The target is an RNA polymerase sigma-70 region 3 domain-containing protein from Myxococcota.

Target sequence: MSGLRPELAALVEDLVRGTAKGDSITLDAVGEAIGTRAIAPPEIDAMLSAIEARGRRVVSAEGGRGELHLKSVVAAARELRTELGRPPRPDEIAARAGLTTAEVQHALALARIMQR

Starting nanobody, numbered sequentially along the chain: QVQLQESGGGLVQAGGSLRLSCAASGGTSSILYMAWFRQAPGKAREFAAGIRRIGDSTDYEDSVKGRFTISRDNAKNTMYLQMNSLKPEDTAVYYCAANNYYPAGGRIDPDEVDYWGKGTQVTVSS

Backbone model:
């Protein structure tokens, strides 16, 4: 265990298991695996370092589903915040953006990973 | 499509300081790693300092550790190298480098770099 808490180490194993050495793992896939879990930037860096240590290459999410959803999610959240006078819930964002709650949560996880 | 533009090089006396900048444009959201390399006359291009986009973790070549500081500003898509306590042996062309992936171990060889800048000359006089 390279300093990762067991939960995150298990996610790394899951991501690696589906790939071979030399393969790429996207930040989009990492974000999907993390889901709604609380994670700090040093923990994200440690996860990515563990993936790299397994011979996989971590690549950007640009053009992926999570990145595309993120633009819609941010736009919907801004509109809803103005209309509601409070931060909107993920299900409210989903309804506005035409996405599922899971897609919204995935996009939000990606935003935390990218520190956006 | 990513373009890297260095600035801040010049002539400085030993013991002095310089701050290098590397402005990135075109497709910059795909960049996960940036680094400074340097090439002294008659020598190979060598890693000096690197910075990972996520977590902002850094790595330094031993000869510059404690004297050079790499940093970045996401709002400006710009990486910096603060160079303090400069020595004549720091004289080199300094190159900005960028990758679309996280390198294992936090360093990369020159032949693994995805994008290079044109370089900026740093000259340290004794």
């Amino acid at each position: 265990m390279s300093g990762l808490r067991p939960e995150l180490a298990a996610l790394v194993e899951d991501l690696v298991r589906g790939t071979a050495k030399g393969d790429s793992i996207t930040l989009d896939a990492v974000g999907e695996a993390i889901g709604t879990r609380a994670i700090a930037p040093p923990e994200i860096d440690a996860m990515l370092s563990a993936i790299e240590a397994r011979g996989r290459r971590v690549v950007s999410a640009e053009g992926g589903r999570g990145e595309l959803h993120l633009k819609s999610v941010v736009a919907a959240a801004r509109e809803l915040r103005t209309e509601l006078g409070r931060p909107p819930r993920p299900d409210e964002i989903a309804a506005r953006a035409g996405l599922t709650t899971a897609e919204v949560q995935h996009a939000l996880a990606l935003a935390r990973i990218m520190q956006r | 499509q990513v373009q890297l533009q260095e600035s801040g090089g010049g002539l400085v006396q030993a013991g002095g300081s310089l701050r290098l900048s590397c402005a990135a444009s075109g497709g910059t959201s795909s960049i996960l790693y940036m680094a400074w390399f340097r090439q002294a006359p008659g020598k190979a291009r060598e890693f000096a300092a690197g910075i990972r986009r996520i977590g902002d973790s850094t790595d330094y070549e031993d000869s510059v550790k404690g004297r050079f500081t790499i940093s970045r500003d996401n709002a400006k898509n710009t990486m910096y190298l603060q160079m303090n306590s400069l020595k004549p042996e720091d004289t080199a062309v300094y190159y900005c480098a960028a990758n679309n992936y996280y390198p294992a171990g936090g360093r990369i060889d020159p032949d693994e770099v995805d994008y290079w800048g044109k370089g900026t000359q740093v000259t340290v006089s004794s």

All structures and binding outcomes here are computational predictions, and none has been measured.

## Step 1: Positions 100, 101 and 103

In the binder's CDR3 loop, we change asparagine 100 to arginine, tyrosine 101 to phenylalanine and proline 103 to threonine. Tyr101 rests against target Arg57, while Asn100 grazes target residues 58 to 60 and Pro103 grazes target Glu52.

Predicted binding with these changes improves, and the variant becomes the running best. The new residues keep the same contacts, but binder Tyr102 now packs against target Val58, and binder Ala104 meets target Ser49 and Glu52. Binder Arg52 and Ser57 lose polar contacts, so a better-seated CDR3 may outweigh losses in CDR2.

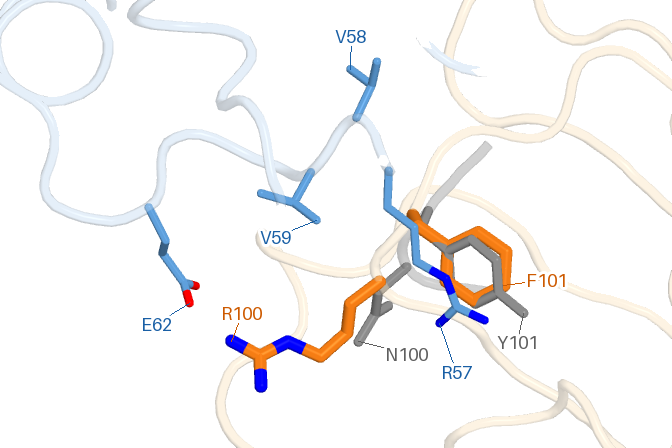
Tyrosine 101 to phenylalanine and asparagine 100 to arginine (old side chains gray, new orange), with target Arg57, Val58, Val59 and Glu62 (blue). Only one of the repeated predictions is pictured each time, with dashes for its possible hydrogen bonds; the description keeps to bonds found in a majority of the models.

## Step 2: Positions 30, 32 and 54

We change serine 30 to glutamine, leucine 32 to tyrosine and isoleucine 54 to glutamine. On the target, Ser30 touches Glu62, Leu32 touches Leu27, Val59 and Ser60, and Ile54 touches Leu27 and Met114.

Built from the running best, this variant is predicted to be much the weaker binder. It cannot be placed reliably, perhaps because two aliphatic side chains beside target Leu27 become more polar together.

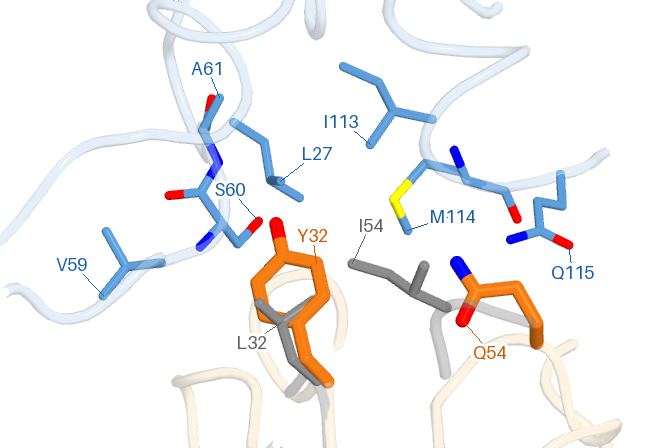
Leucine 32 to tyrosine and isoleucine 54 to glutamine, laid onto the earlier pose, with target Leu27, Val59, Ser60 and Met114.

## Step 3: Positions 52 and 100

The changes are arginine 52 to leucine and arginine 100 to methionine. The first arginine brushes target Asp45, the second target residues 58 to 60.

The binder bearing them is predicted to underperform the running best. Leu52 makes no lasting contact and Met100 stays peripheral, although binder Tyr102 gains hydrogen bonds to target Asp45 and Ser49. Removing positive charges near an acidic surface may be the cost.

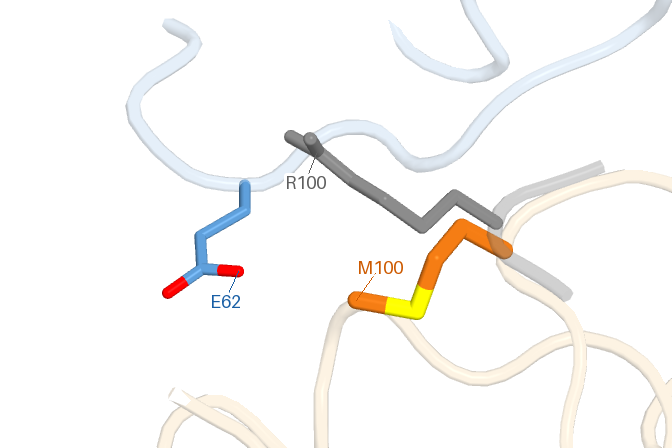
Arginine 100 to methionine, with target Glu62.

## Step 4: Positions 30, 32 and 102

We change serine 30 to arginine, leucine 32 to phenylalanine and tyrosine 102 to phenylalanine. Ser30 meets target Glu62, and Leu32 the target's Leu27 patch. Tyr102 lies against target Leu48 and Val58, sharing a backbone hydrogen bond with the latter.

For this set, the computed binding verdict is strongly unfavorable. No dependable pose emerges. Crowding at position 32 is plausible, but the changes cannot be separated.

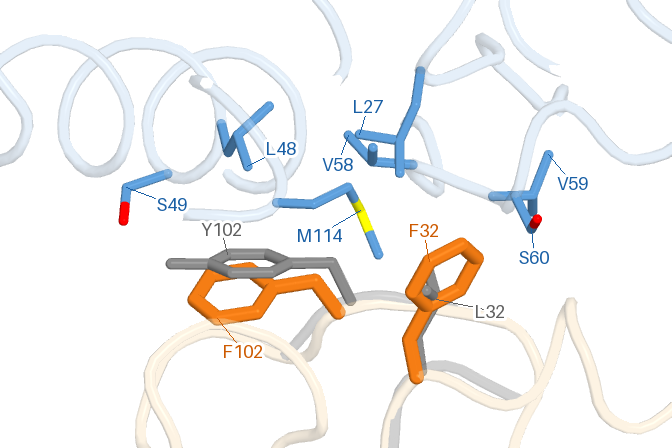
Tyrosine 102 and leucine 32 each to phenylalanine, laid onto the earlier pose, with target Leu27, Leu48, Val58 and Val59.

## Step 5: Positions 30 and 102

Next come serine 30 to threonine, beside target Glu62, and tyrosine 102 to valine, over target Leu48 and Val58.

Modelled binding with this pair worsens. Both new residues keep those contacts, and Val102 adds target Glu52. CDR2 gains hydrogen bonds, but binder Ala104 leaves target Ser49. Valine may fill the site less fully than a ring does.

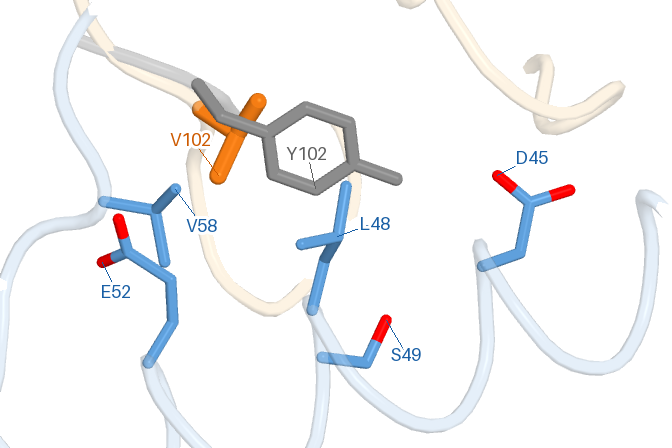
Tyrosine 102 to valine, with target Asp45, Leu48, Ser49, Glu52 and Val58.

## Step 6: Positions 29, 102 and 104

We change serine 29 to tyrosine, tyrosine 102 to glutamate and alanine 104 to leucine. Ser29 hydrogen-bonds to target Glu62, Tyr102 covers target Leu48 and Val58, and Ala104 contacts target Ser49 and Glu52.

Against the running best, this variant is expected to be far weaker. Its placement is uncertain. One likely difficulty is putting a carboxylate on hydrophobic residues beside the target's acidic Glu52.

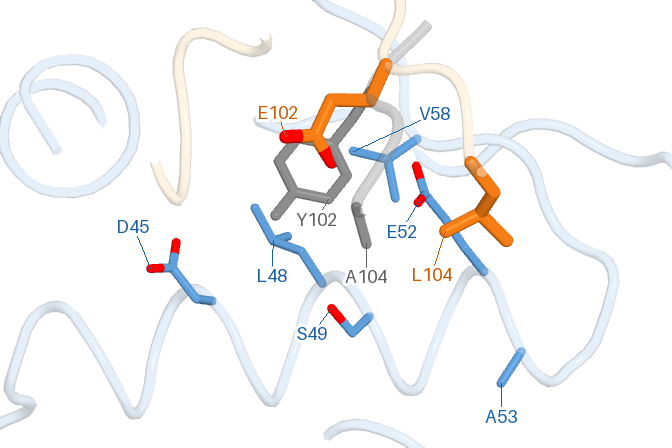
Tyrosine 102 to glutamate and alanine 104 to leucine, with target Leu48, Ser49, Glu52 and Val58.

## Step 7: Positions 57, 108 and 112

The changes are serine 57 to arginine, isoleucine 108 to threonine and glutamate 112 to aspartate. None of the old residues touches the target consistently.

The binder bearing all three outperforms the running best in the prediction and replaces it. Of the new residues, only Asp112 reaches the target, grazing its Arg57. The contacts do not explain the gain.

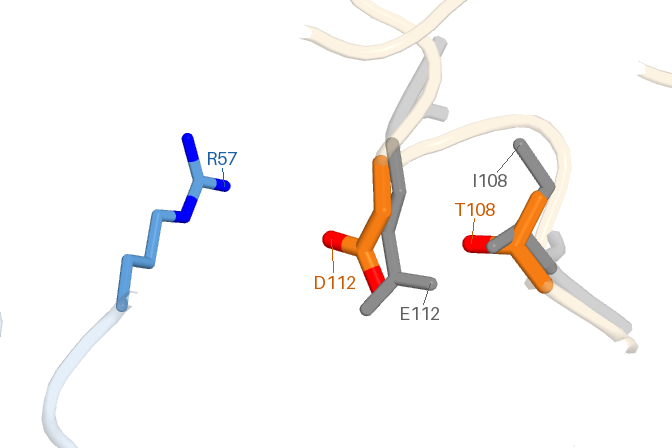
Glutamate 112 to aspartate and isoleucine 108 to threonine, with target Arg57.

## Step 8: Positions 29, 102 and 103

We change serine 29 to isoleucine, tyrosine 102 to leucine and threonine 103 to serine. Ser29 now skims target Ser60, Glu62 and Glu67, and Thr103 skims target Glu52. Tyr102 hydrogen-bonds to target Ser49 besides covering Leu48 and Val58.

Here the predicted binding verdict is strongly unfavorable. Ile29 meets target Glu67, Ser103 disengages, and Leu102 keeps the packing without the Ser49 bond. Polar contacts shift elsewhere, with binder Ala104 losing its bond to target Glu52. Again, an aliphatic residue may replace tyrosine poorly.

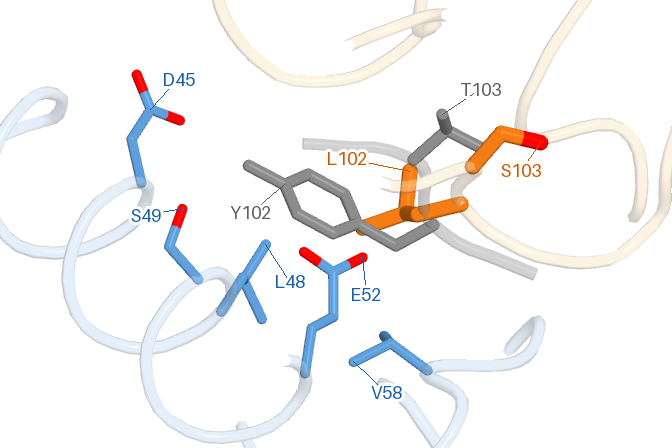
Tyrosine 102 to leucine and threonine 103 to serine, with target Leu48, Ser49, Glu52 and Val58.

## Step 9: Positions 32, 52 and 101

We change leucine 32 to phenylalanine, arginine 52 to tyrosine and phenylalanine 101 to tyrosine. Leu32 occupies the target's Leu27 patch, Arg52 forms a salt bridge with target Asp45, and Phe101 leans on target Arg57.

Predicted binding with these changes worsens sharply, leaving no reliable pose. Every variant with a ring at position 32 has fared this way, which suggests limited room there.

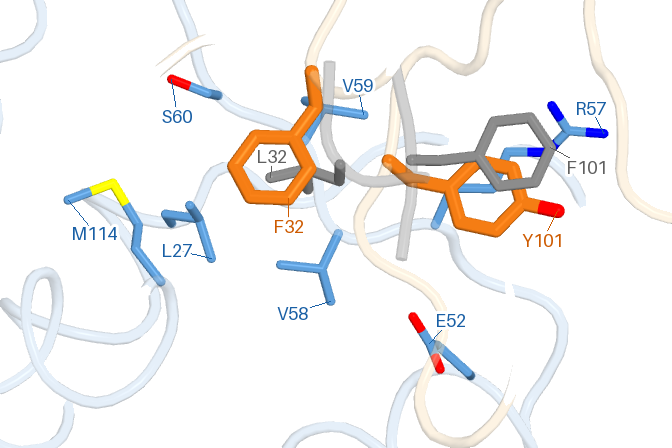
Leucine 32 to phenylalanine and phenylalanine 101 to tyrosine, with target Leu27, Arg57, Val59 and Ser60.

## Step 10: Positions 32 and 101

This step pairs leucine 32 to glutamine, at target Leu27, Val59 and Ser60, with phenylalanine 101 to tyrosine, at target Arg57.

Made from the running best, the variant is computed to be by far the weaker binder, with no trustworthy pose. The starting design accommodates Tyr101, so suspicion falls on Gln32. Glutamine is near leucine in size but polar, suggesting that hydrophobicity matters as well as fit.

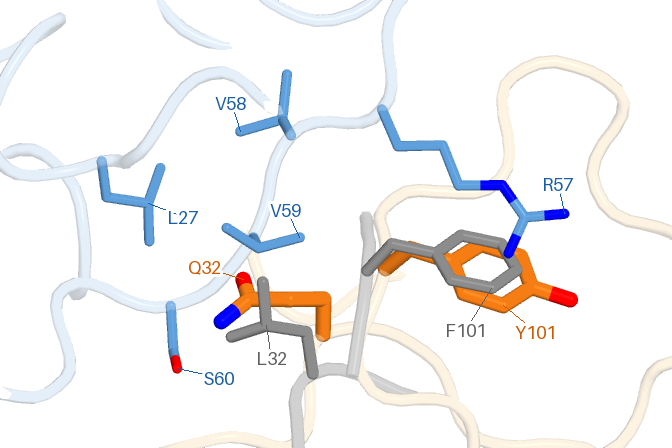
Leucine 32 to glutamine and phenylalanine 101 to tyrosine, with target Leu27 and residues 57 to 60.

## Step 11: Positions 29, 53 and 110

We change serine 29 to histidine, arginine 53 to isoleucine and proline 110 to alanine. Ser29 skims the target around Glu62, Arg53 touches target Met114 near the like-charged Arg116, and Pro110 has no stable contact.

The binder bearing these is predicted to perform like the running best, which stays. His29 meets target Glu67, while Ile53 loses contact. Relief of repulsion may offset the lost packing.

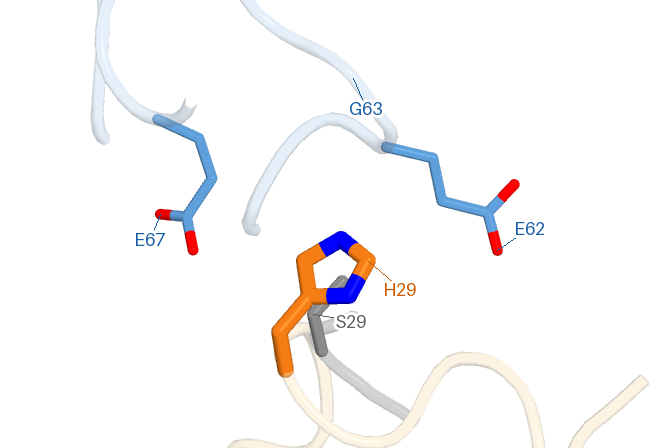
Serine 29 to histidine, with target Glu62, Gly63 and Glu67.

## Step 12: Positions 29, 52 and 53

Serine 29 to histidine and arginine 53 to isoleucine recur, now with arginine 52 to serine. Arg52 pairs with target Asp45.

For this trio, the modelled binding verdict is neutral, and the running best stands. His29 only brushes the target, and Ser52 and Ile53 hold no contact. The Arg52 salt bridge therefore appears dispensable.

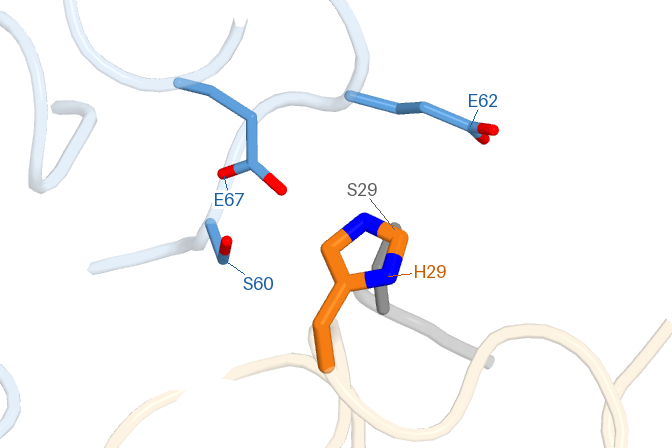
Serine 29 to histidine, with target Ser60, Glu62 and Glu67.

## Step 13: Positions 101 and 112

We change phenylalanine 101 to tyrosine and aspartate 112 to glutamate. Phe101 lies against target Arg57, which Asp112 just reaches.

Predicted binding with this pair holds, and neither change is kept. Tyr101 preserves the packing, and Glu112 forms a salt bridge with the same arginine without evident benefit. This tolerance of Tyr101 further implicates Gln32 in step 10.

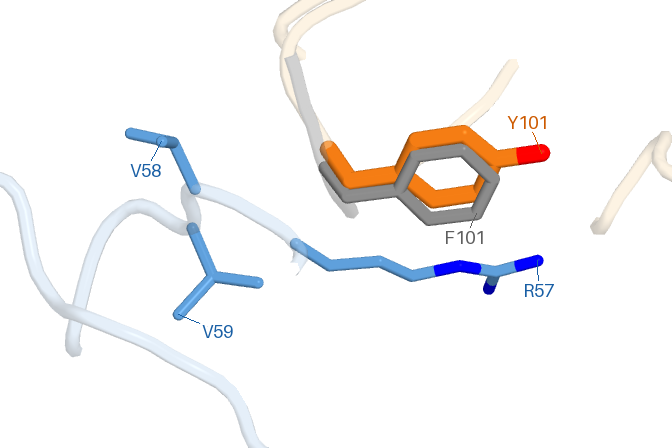
Phenylalanine 101 to tyrosine, with target Arg57, Val58 and Val59.

## Step 14: Positions 31, 100 and 103

The changes are isoleucine 31 to leucine, arginine 100 to asparagine and threonine 103 to glycine. Ile31 has no regular target partner, Arg100 grazes target residues 58 to 60, and Thr103 grazes target Glu52.

Compared with the running best, this variant is the weaker predicted binder. Yet binder Gly103 and Tyr102 gain backbone hydrogen bonds to target Glu52, so contacts do not account for the loss. A more flexible loop or reduced positive charge might.

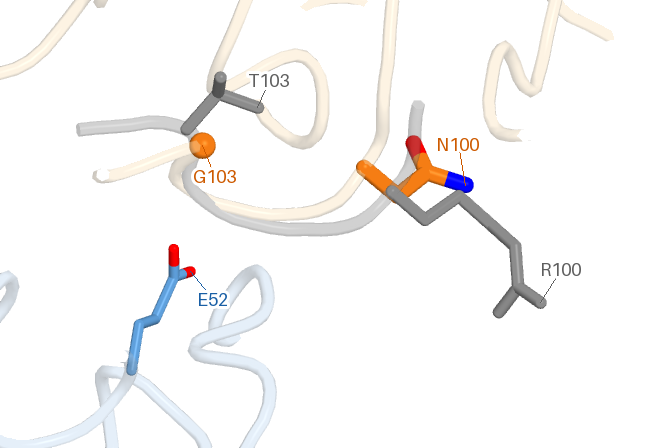
Arginine 100 to asparagine and threonine 103 to glycine, with target Glu52.

## Step 15: Positions 54, 100 and 104

We change isoleucine 54 to leucine, arginine 100 to histidine and alanine 104 to isoleucine. Ile54 nestles among target Leu27, Leu48, Met114 and Gln115. Arg100 makes only glancing contacts, and Ala104 adjoins target Ser49 and Glu52.

The binder bearing these is expected to fall far below the running best. No convincing pose is found. Positions 54 and 104 may be sensitive to shape, though neither is tested alone.

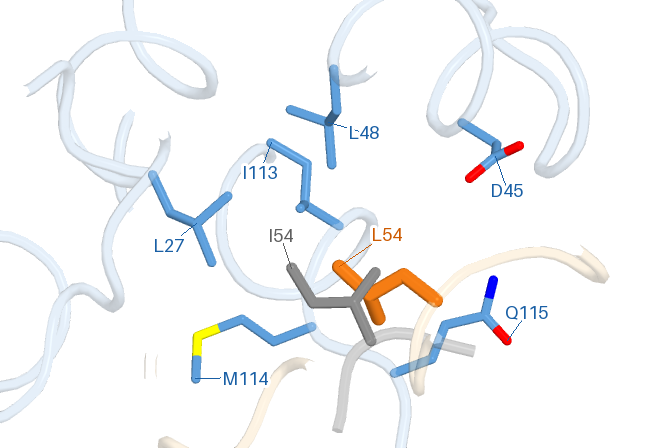
Isoleucine 54 to leucine, with target Leu27, Leu48, Met114 and Gln115.

## Step 16: Positions 53 and 101

We change arginine 53 to leucine and phenylalanine 101 to tyrosine. Arg53 touches target Met114 close to target Arg116, and Phe101 rests on target Arg57.

For this pair, the predicted binding verdict is favorable, and both changes enter the running best. Leu53 brushes Met114, and Tyr101 keeps the packing. Binder Tyr102 and Thr103 gain backbone hydrogen bonds to target Glu52, while binder Arg52 loses its salt bridge. Reduced repulsion may help, but variants with Ile53 were neutral, so the gain may depend on leucine itself or on the combination.

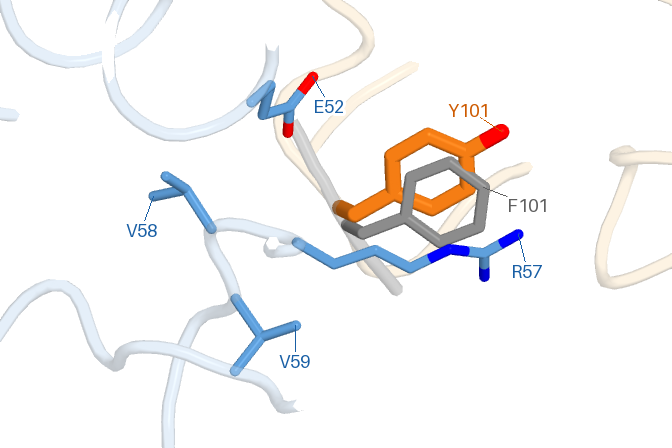
Phenylalanine 101 to tyrosine, with target Glu52, Arg57, Val58 and Val59.

## Step 17: Positions 52, 55 and 102

We change arginine 52 to tyrosine, glycine 55 to alanine and tyrosine 102 to phenylalanine. Arg52 skims target Ser49, Gly55 skims target Met114 and Gln115, and Tyr102 engages target Leu48, Glu52 and Val58.

Computed binding with these changes worsens greatly, and the pose becomes uncertain. Either the missing hydroxyl at position 102 or a reshaped CDR2 could be responsible.

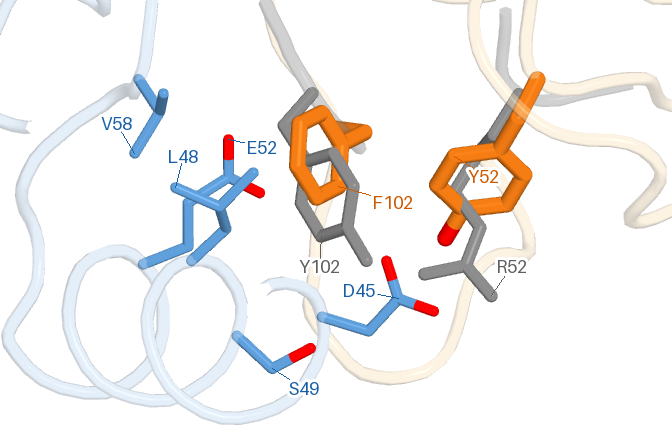
Tyrosine 102 to phenylalanine and arginine 52 to tyrosine, with target Asp45, Leu48, Ser49, Glu52 and Val58.

## Step 18: Positions 29, 101 and 103

We change serine 29 to phenylalanine, tyrosine 101 to arginine and threonine 103 to alanine. Ser29 hydrogen-bonds to target Glu62, Tyr101 rests on target Arg57, and the Thr103 backbone bonds to target Glu52.

Built from the running best, this variant is predicted to be the weaker binder. Phe29 finds a broad target patch including Leu70, Leu110 and Met114. Arg101 pairs with target Glu52 but approaches the like-charged target Arg57. Ala103 loses the backbone bond, and the binder's own Arg57 releases target Asp45 and Gln115. These costs may outweigh the new packing.

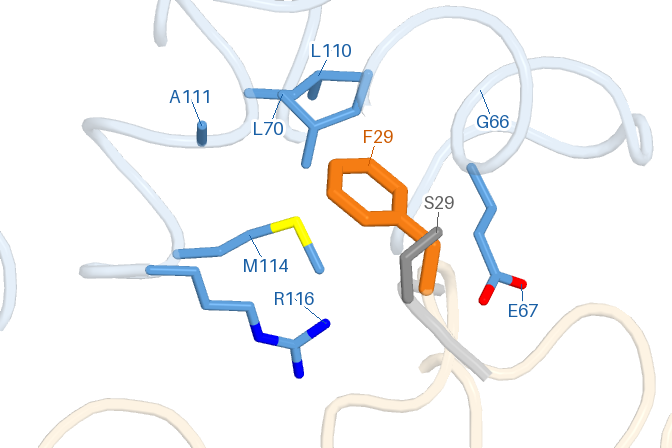
Serine 29 to phenylalanine, the old binder laid onto the new pose, with target Glu67, Leu70, Leu110, Met114 and Arg116.

## The resulting design

The best design overall comes from step 16 and carries Leu53, Arg57, Arg100, Thr103, Thr108 and Asp112, with position 101 restored to tyrosine. It is predicted to bind far better than the start, with moderate confidence in the modelled interface.

Final sequence: QVQLQESGGGLVQAGGSLRLSCAASGGTSSILYMAWFRQAPGKAREFAAGIRLIGDRTDYEDSVKGRFTISRDNAKNTMYLQMNSLKPEDTAVYYCAANRYYTAGGRTDPDDVDYWGKGTQVTVSS

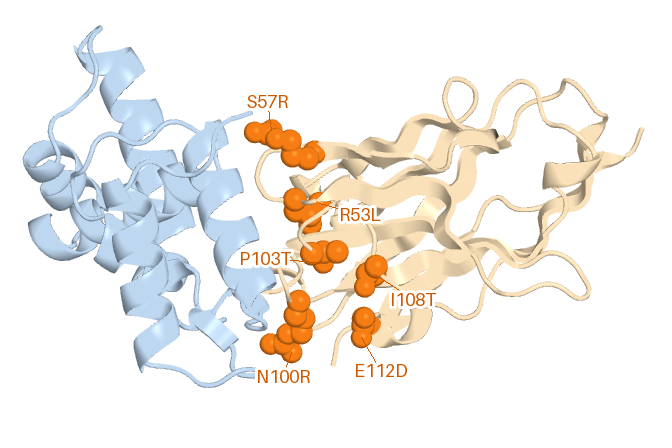
The final complex, with the target pale blue, the binder pale orange and side chains that differ from the start as orange spheres.

## What the target favors

The predictions favor a hydrophobic center made of binder Leu32, Ile54 and Tyr102, covering target Leu27, Leu48, Val58, Val59 and Met114. Positions 32 and 54 appear to want their original aliphatic shapes. Position 102 appears to want tyrosine, with its backbone bonded to target Val58. Because changes always came in groups, these preferences are inferences.

Around that center, the models favor an aromatic residue at 101 against target Arg57, a small residue at 104, and a CDR3 backbone that hydrogen-bonds to target Glu52. In the final model, binder Ser29 bonds to target Glu62, binder Arg57 pairs with target Asp45, and binder Asp114 pairs with target Arg57.

The predictions argue against aromatic or polar residues at 32, and against replacing Tyr102, Ile54, Ala104 or Arg100, since every variant that does so fares worse. An added salt bridge or a wider contact patch does not by itself ensure better predicted binding.